# A minibinder against a spondin domain-containing protein from Alistipes

The target was a spondin domain-containing protein from Alistipes. Its site combined an exposed β-strand with a neighbouring stretch of short helices and loops rich in alanine and proline.

Target sequence: MKRLLTTFAFALAALCISACDSRRQPLFTANPLGAGPVLLTMSAAQIPASHPGLYDTFTTDRTPAGETVLRFTLAGEPVMEARAYGDEIESIEIFGPGVGSTDGIAPGTDVNHLFENGGISQTDNDGRLVITLNGMTYRVSGLGEEGRKKLGKAHAGGVTPRISPQDFDPGAKVTSILIN

Starting minibinder, 63 residues: MIIYVLDVEGQYYEITITADGNTLTVKNKPIEEPDPGVTVYTFEESAAIKYQAYLDFLEEKDQ

All structures and outcomes were computed rather than measured, each effect resting on the assessment of a predicted interface.

In the starting model, the binder's third strand paired with the target's backbone at D56, F58 and T60. Its first two strands met target H51 and P52, while its helix ran past target P48 and A45 towards R62. Each mutant was made from, and compared with, the best design so far, called the parent.

## The binder's sheet and its loops

The first mutation, T23→I, replaced a loop threonine that lay against target D61 and hydrogen-bonded to it. Relative to the parent, it lowered predicted affinity and was set aside. The mutant could not be placed reliably on the target. Isoleucine has no hydroxyl and was probably a poorer neighbour for a carboxylate.

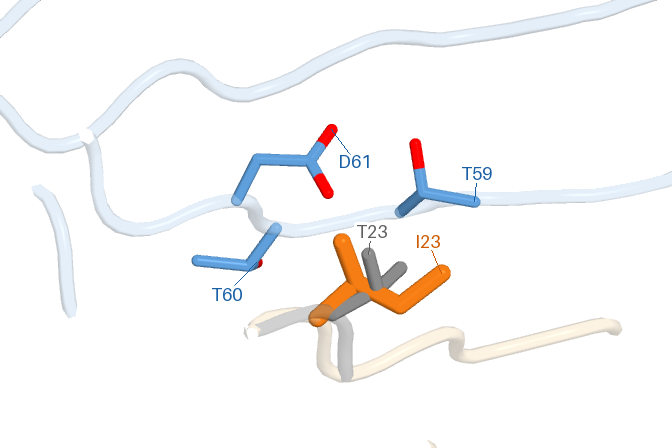
T23→I overlaid on the parent's pose near target T59, T60 and D61, with the old side chain gray, the new one orange and target residues blue. Here and below, any dashes link polar atoms that lie close in one sampled model; the text goes by what most predictions agree on, which may be fewer bonds.

Y13→V changed a second-strand tyrosine that rested on target H51, P52 and G53. It weakened predicted binding, and the binding mode became uncertain. Valine was plausibly too short to cover the surface reached by the ring.

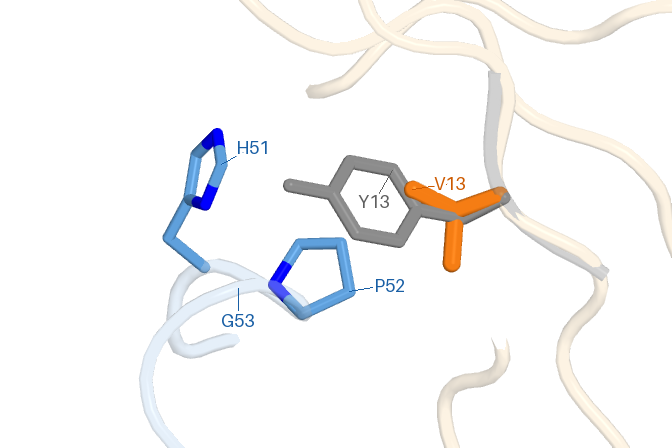
Y13→V overlaid on the parent's pose, with target H51, P52 and G53.

E9→D shortened a loop residue that had no consistent contact with the target. This was a large gain for predicted binding, and the mutant became the parent. The aspartate also lacked a regular partner, although binder D7 now touched target P52 and binder F57 left target R62. These small shifts did not explain so large an effect.

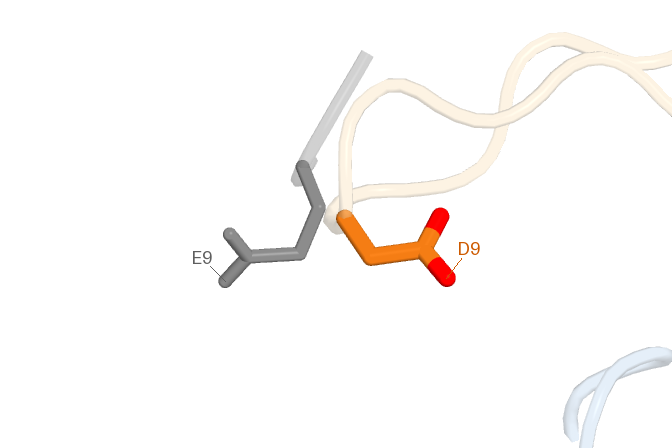
E9→D, with no target residue near enough to be drawn.

V5→Y put an aromatic ring on the first strand, where valine had made no lasting target contact. Computed affinity fell far below the parent's. No dependable complex emerged, but the ring may have crowded the binder's own fold or the adjacent interface.

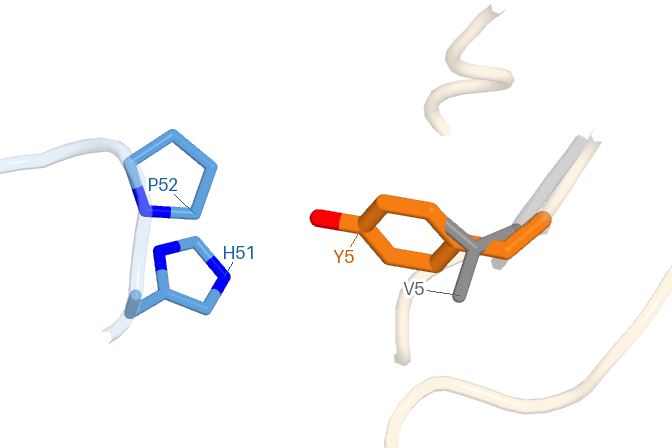
V5→Y, with target H51 and P52.

## The third strand and the helix

L24→F/V26→E/K61→Y altered both strand and helix. In the parent, L24 and V26 made backbone hydrogen bonds with target T60 and F58 respectively, V26 also leaned on F58, and K61 lay against target R62. The combination greatly weakened modelled binding. Both backbone pairings survived, while binder F24 reached target P48 and F58, E26 hydrogen-bonded to target Y55, and Y61 bonded to the backbone of target R62. Binder D7, however, lost its hold on target H51 and P52. Placing a charge against aromatic rings may have cost more than the new contacts returned, though no single mutation could be blamed.

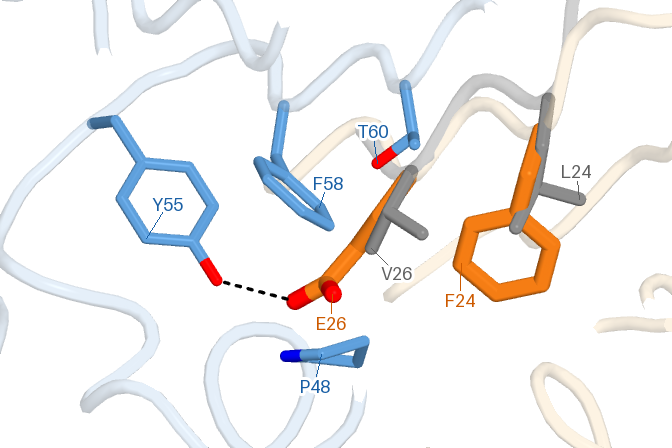
V26→E and L24→F, with target P48, Y55, F58 and T60.

V5→E/F43→Q/K50→E combined a first-strand position lacking regular target contact with two helix positions. Binder F43 had covered target A49, S50 and H51, and K50 had touched target P48 and hydrogen-bonded to the backbone of P48 and S50. The set was a large loss for predicted binding and left the complex poorly defined. Glutamate cannot donate lysine's hydrogen bonds, which offered one possible cause among several.

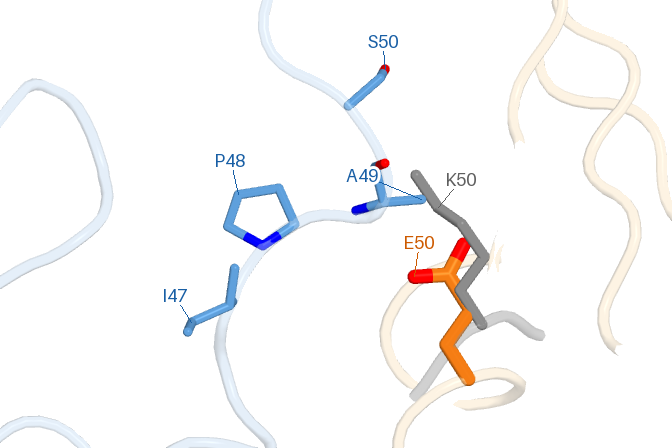
K50→E, with target I47, P48, A49 and S50.

D20→E/F43→E/D62→S replaced a loop aspartate with no regular target partner, the same phenylalanine, and the aspartate that formed a salt bridge with target R62. Against the parent, it reduced expected affinity. Binder E43 lay against target H51 and hydrogen-bonded to it, whereas E20 and S62 made no persistent contacts. Loss of the salt bridge was a likely contributor, but was not tested alone.

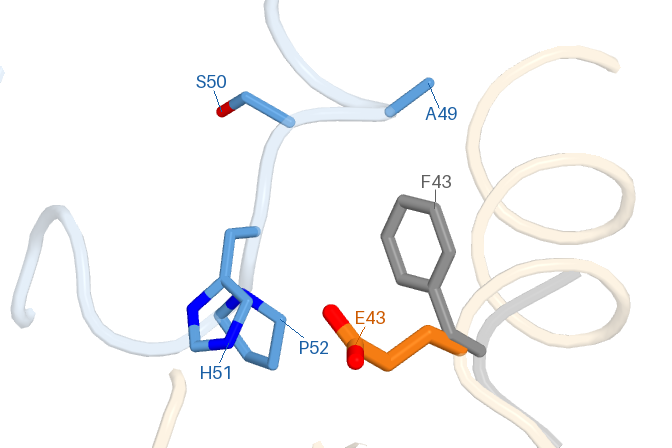
F43→E, with target A49, S50, H51 and P52.

L58→I changed a helix leucine that only grazed target R62 and T68. It strengthened predicted binding and was carried forward alongside E9→D. The isoleucine settled against target R62, suggesting that branching nearer the backbone better fitted the arginine's long side chain.

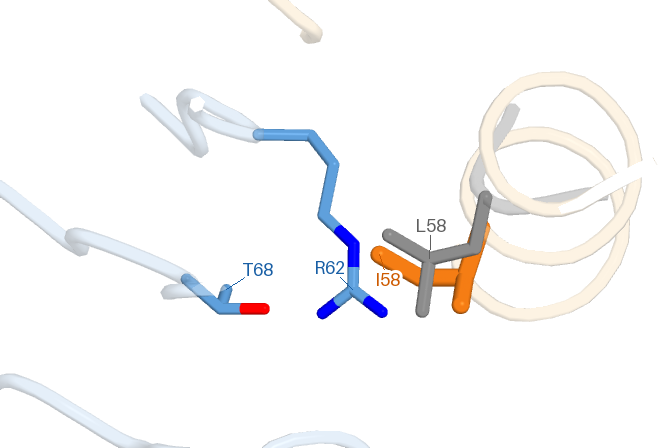
L58→I, with target R62 and T68.

K27→V replaced a third-strand lysine in glancing contact with target D56 and T57. It was about neutral for computed binding, and the parent was retained. Valine brushed the same residues, so neither side chain appeared to contribute much.

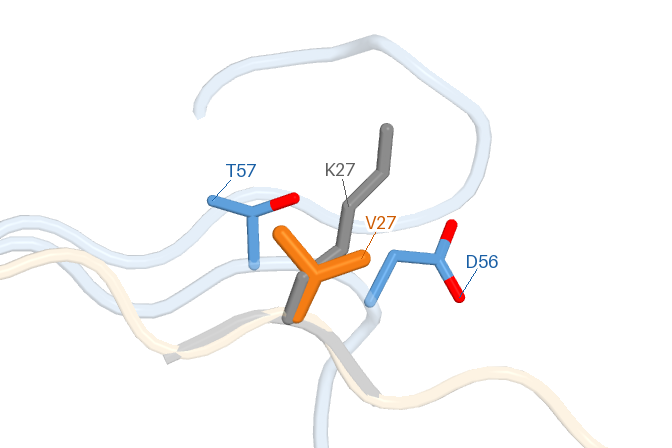
K27→V, with target D56 and T57.

T23→H/K27→H/K50→F changed that lysine together with two hydrogen-bonding residues. Binder T23 had touched target T59 and bonded to D61, while K50 had lain over target P48 and A49 and bonded to the backbone of P48 and S50. Predicted affinity dropped steeply from the parent's level, and no trustworthy binding mode was found. Removal of the threonine and lysine hydrogen-bonding groups may have been responsible, but the three effects could not be separated.

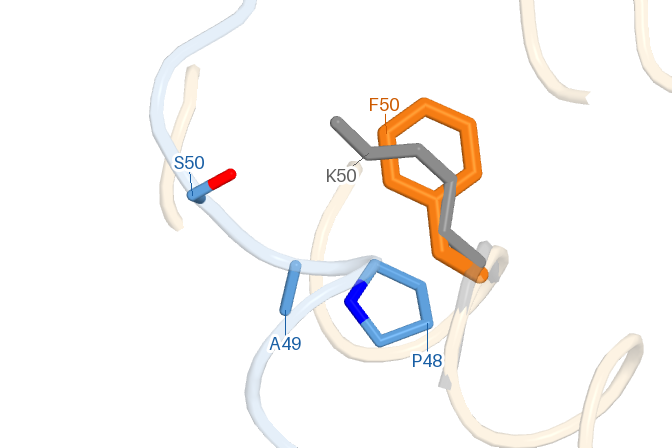
K50→F overlaid on the parent's pose, with target P48, A49 and S50.

## Around target H51 and the paired strands

D7→R/V26→I/F43→E involved three contact residues. Binder D7 had hydrogen-bonded to target H51 and touched P52, V26 had paired with and rested on target F58, and F43 had met target S50 and H51. Together the mutations strengthened modelled binding, and all three entered the parent.

Binder I26 kept both interactions with target F58, R7 had no steady partner, and E43 only skimmed target H51. Binder L6 now met target P52, and V8 met both H51 and P52, while binder Y13, I15 and K50 each gave up a contact. The new nonpolar packing and the larger side chain at position 26 may both have helped. F43→E had also appeared in a less favoured mutant, so its own contribution remained unknown.

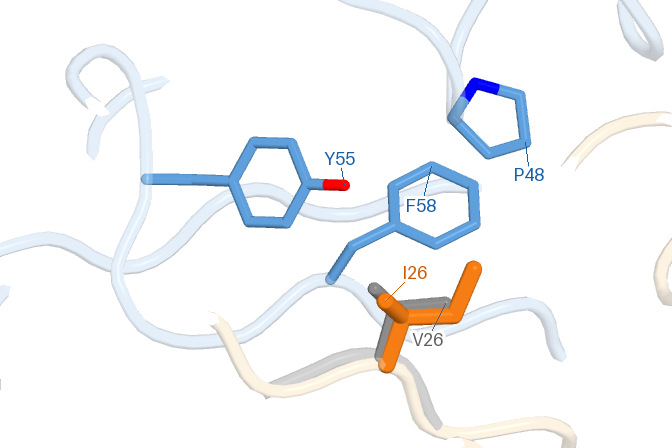
V26→I, with target P48, Y55 and F58.

L24→I exchanged isomers at the position whose backbone paired with target T60. It was a large loss for predicted binding. Isoleucine kept the pairing and added side-chain contact with T60, but binder T25 lost target T59 and binder F57 lost target T60. The β-branched side chain may have disturbed its neighbours, implying that shape mattered here beyond hydrophobicity alone.

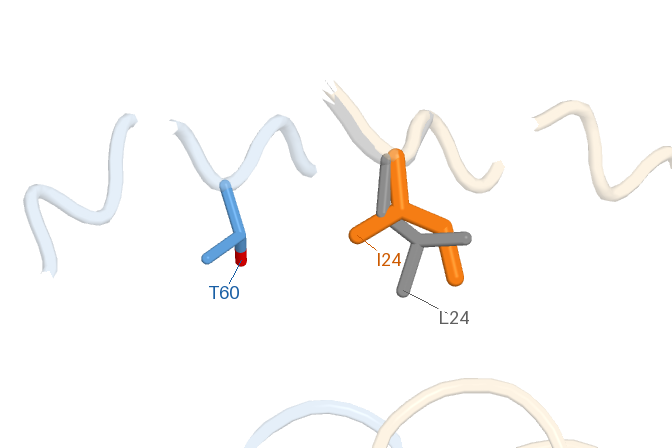
L24→I, with target T60.

## Target R62 and the helical patch

N22→Q lengthened a loop residue whose backbone hydrogen-bonded to that of target R62. Expected affinity stayed near the parent's, and the mutation was not kept. The bond persisted, as was reasonable for a main-chain interaction. Binder F57 and I58 lost contact with target R62 at no evident cost.

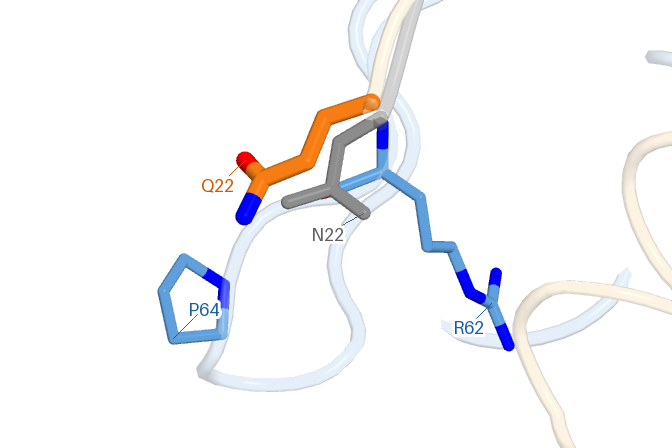
N22→Q, with target R62 and P64.

K61→L replaced the helix lysine lying against target R62. It strengthened predicted binding and gave a new parent. Leucine maintained that contact and binder Y54 reached target L70, although binder N22 and T23 lost their bonds to target R62 and D61. Leucine probably preserved the packing while removing repulsion between two positive charges.

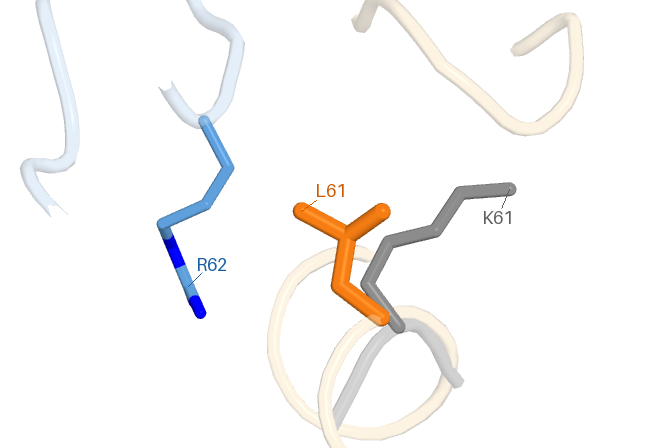
K61→L beside target R62, with the old binder overlaid on the new pose.

K50→Y changed a helix lysine that, in this parent, touched target P48 and hydrogen-bonded to target Y55. It was a loss for computed binding. The binder shifted, with the tyrosine bonding to the backbone of target A44 and lying against A45 and F58. Binder N22 and T23 regained their bonds, but L6 and V8 left the target's H51–P52 patch. The ring seemed to be accommodated at the expense of first-strand packing.

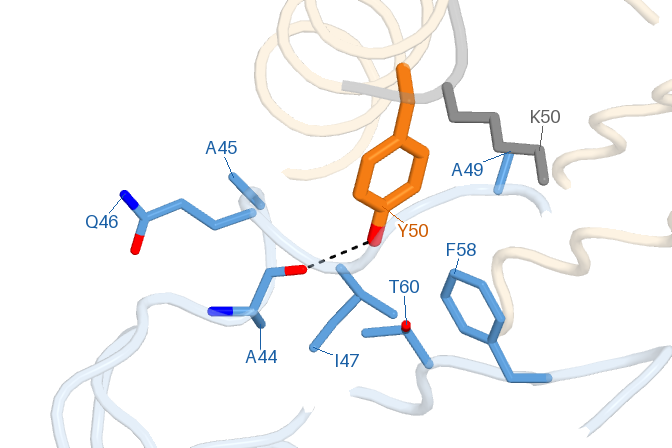
K50→Y, with target A44, A45, Q46, I47, A49, F58 and T60.

## The interface as a whole

The best design carried D7→R/E9→D/V26→I/F43→E/L58→I/K61→L. It was predicted to bind far better than the starting design, and its interface was modelled with confidence.

Final sequence: MIIYVLRVDGQYYEITITADGNTLTIKNKPIEEPDPGVTVYTEEESAAIKYQAYLDFIEELDQ

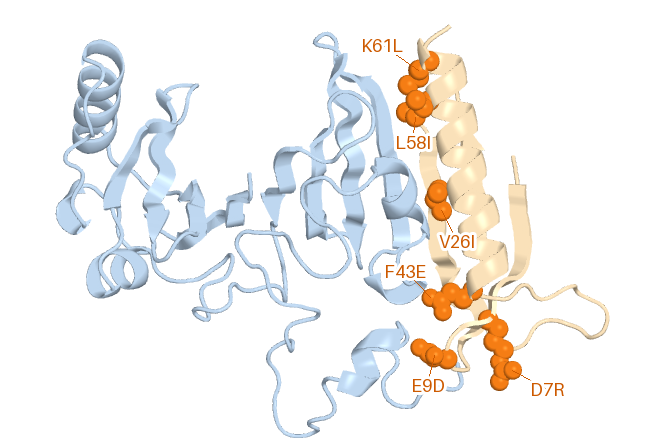
The whole final complex, with the target pale blue, the binder pale orange and side chains that differ from the start as orange spheres.

The predictions favoured a binder strand paired through positions 24, 26 and 28 with target T60, F58 and D56. Leucine suited position 24, I26 lay among target P48, Y55 and F58, and N28 hydrogen-bonded to the backbone of target P52 and Y55. Target P52 was covered by binder L6, V8 and Y13, the last preferred to a small valine. Threonine was favoured at binder position 23, as was aspartate at 9, which bonded to target H51 in the final model.

Along the helix, binder Y51, Y54 and L55 covered target A45, F57 met target T60, and K50 offered a flexible hydrogen-bond donor beside target P48. Near target R62, the preferred arrangement was aliphatic side chains at binder positions 58 and 61, with D62 supplying a salt bridge.

The predictions argued against isoleucine at binder positions 23 or 24 and tyrosine at 5 or 50, and every mutant that replaced K50 fared worse. Glutamate at 26 and removal of the acid at 62 were also suspect, though seen only in combination with other mutations.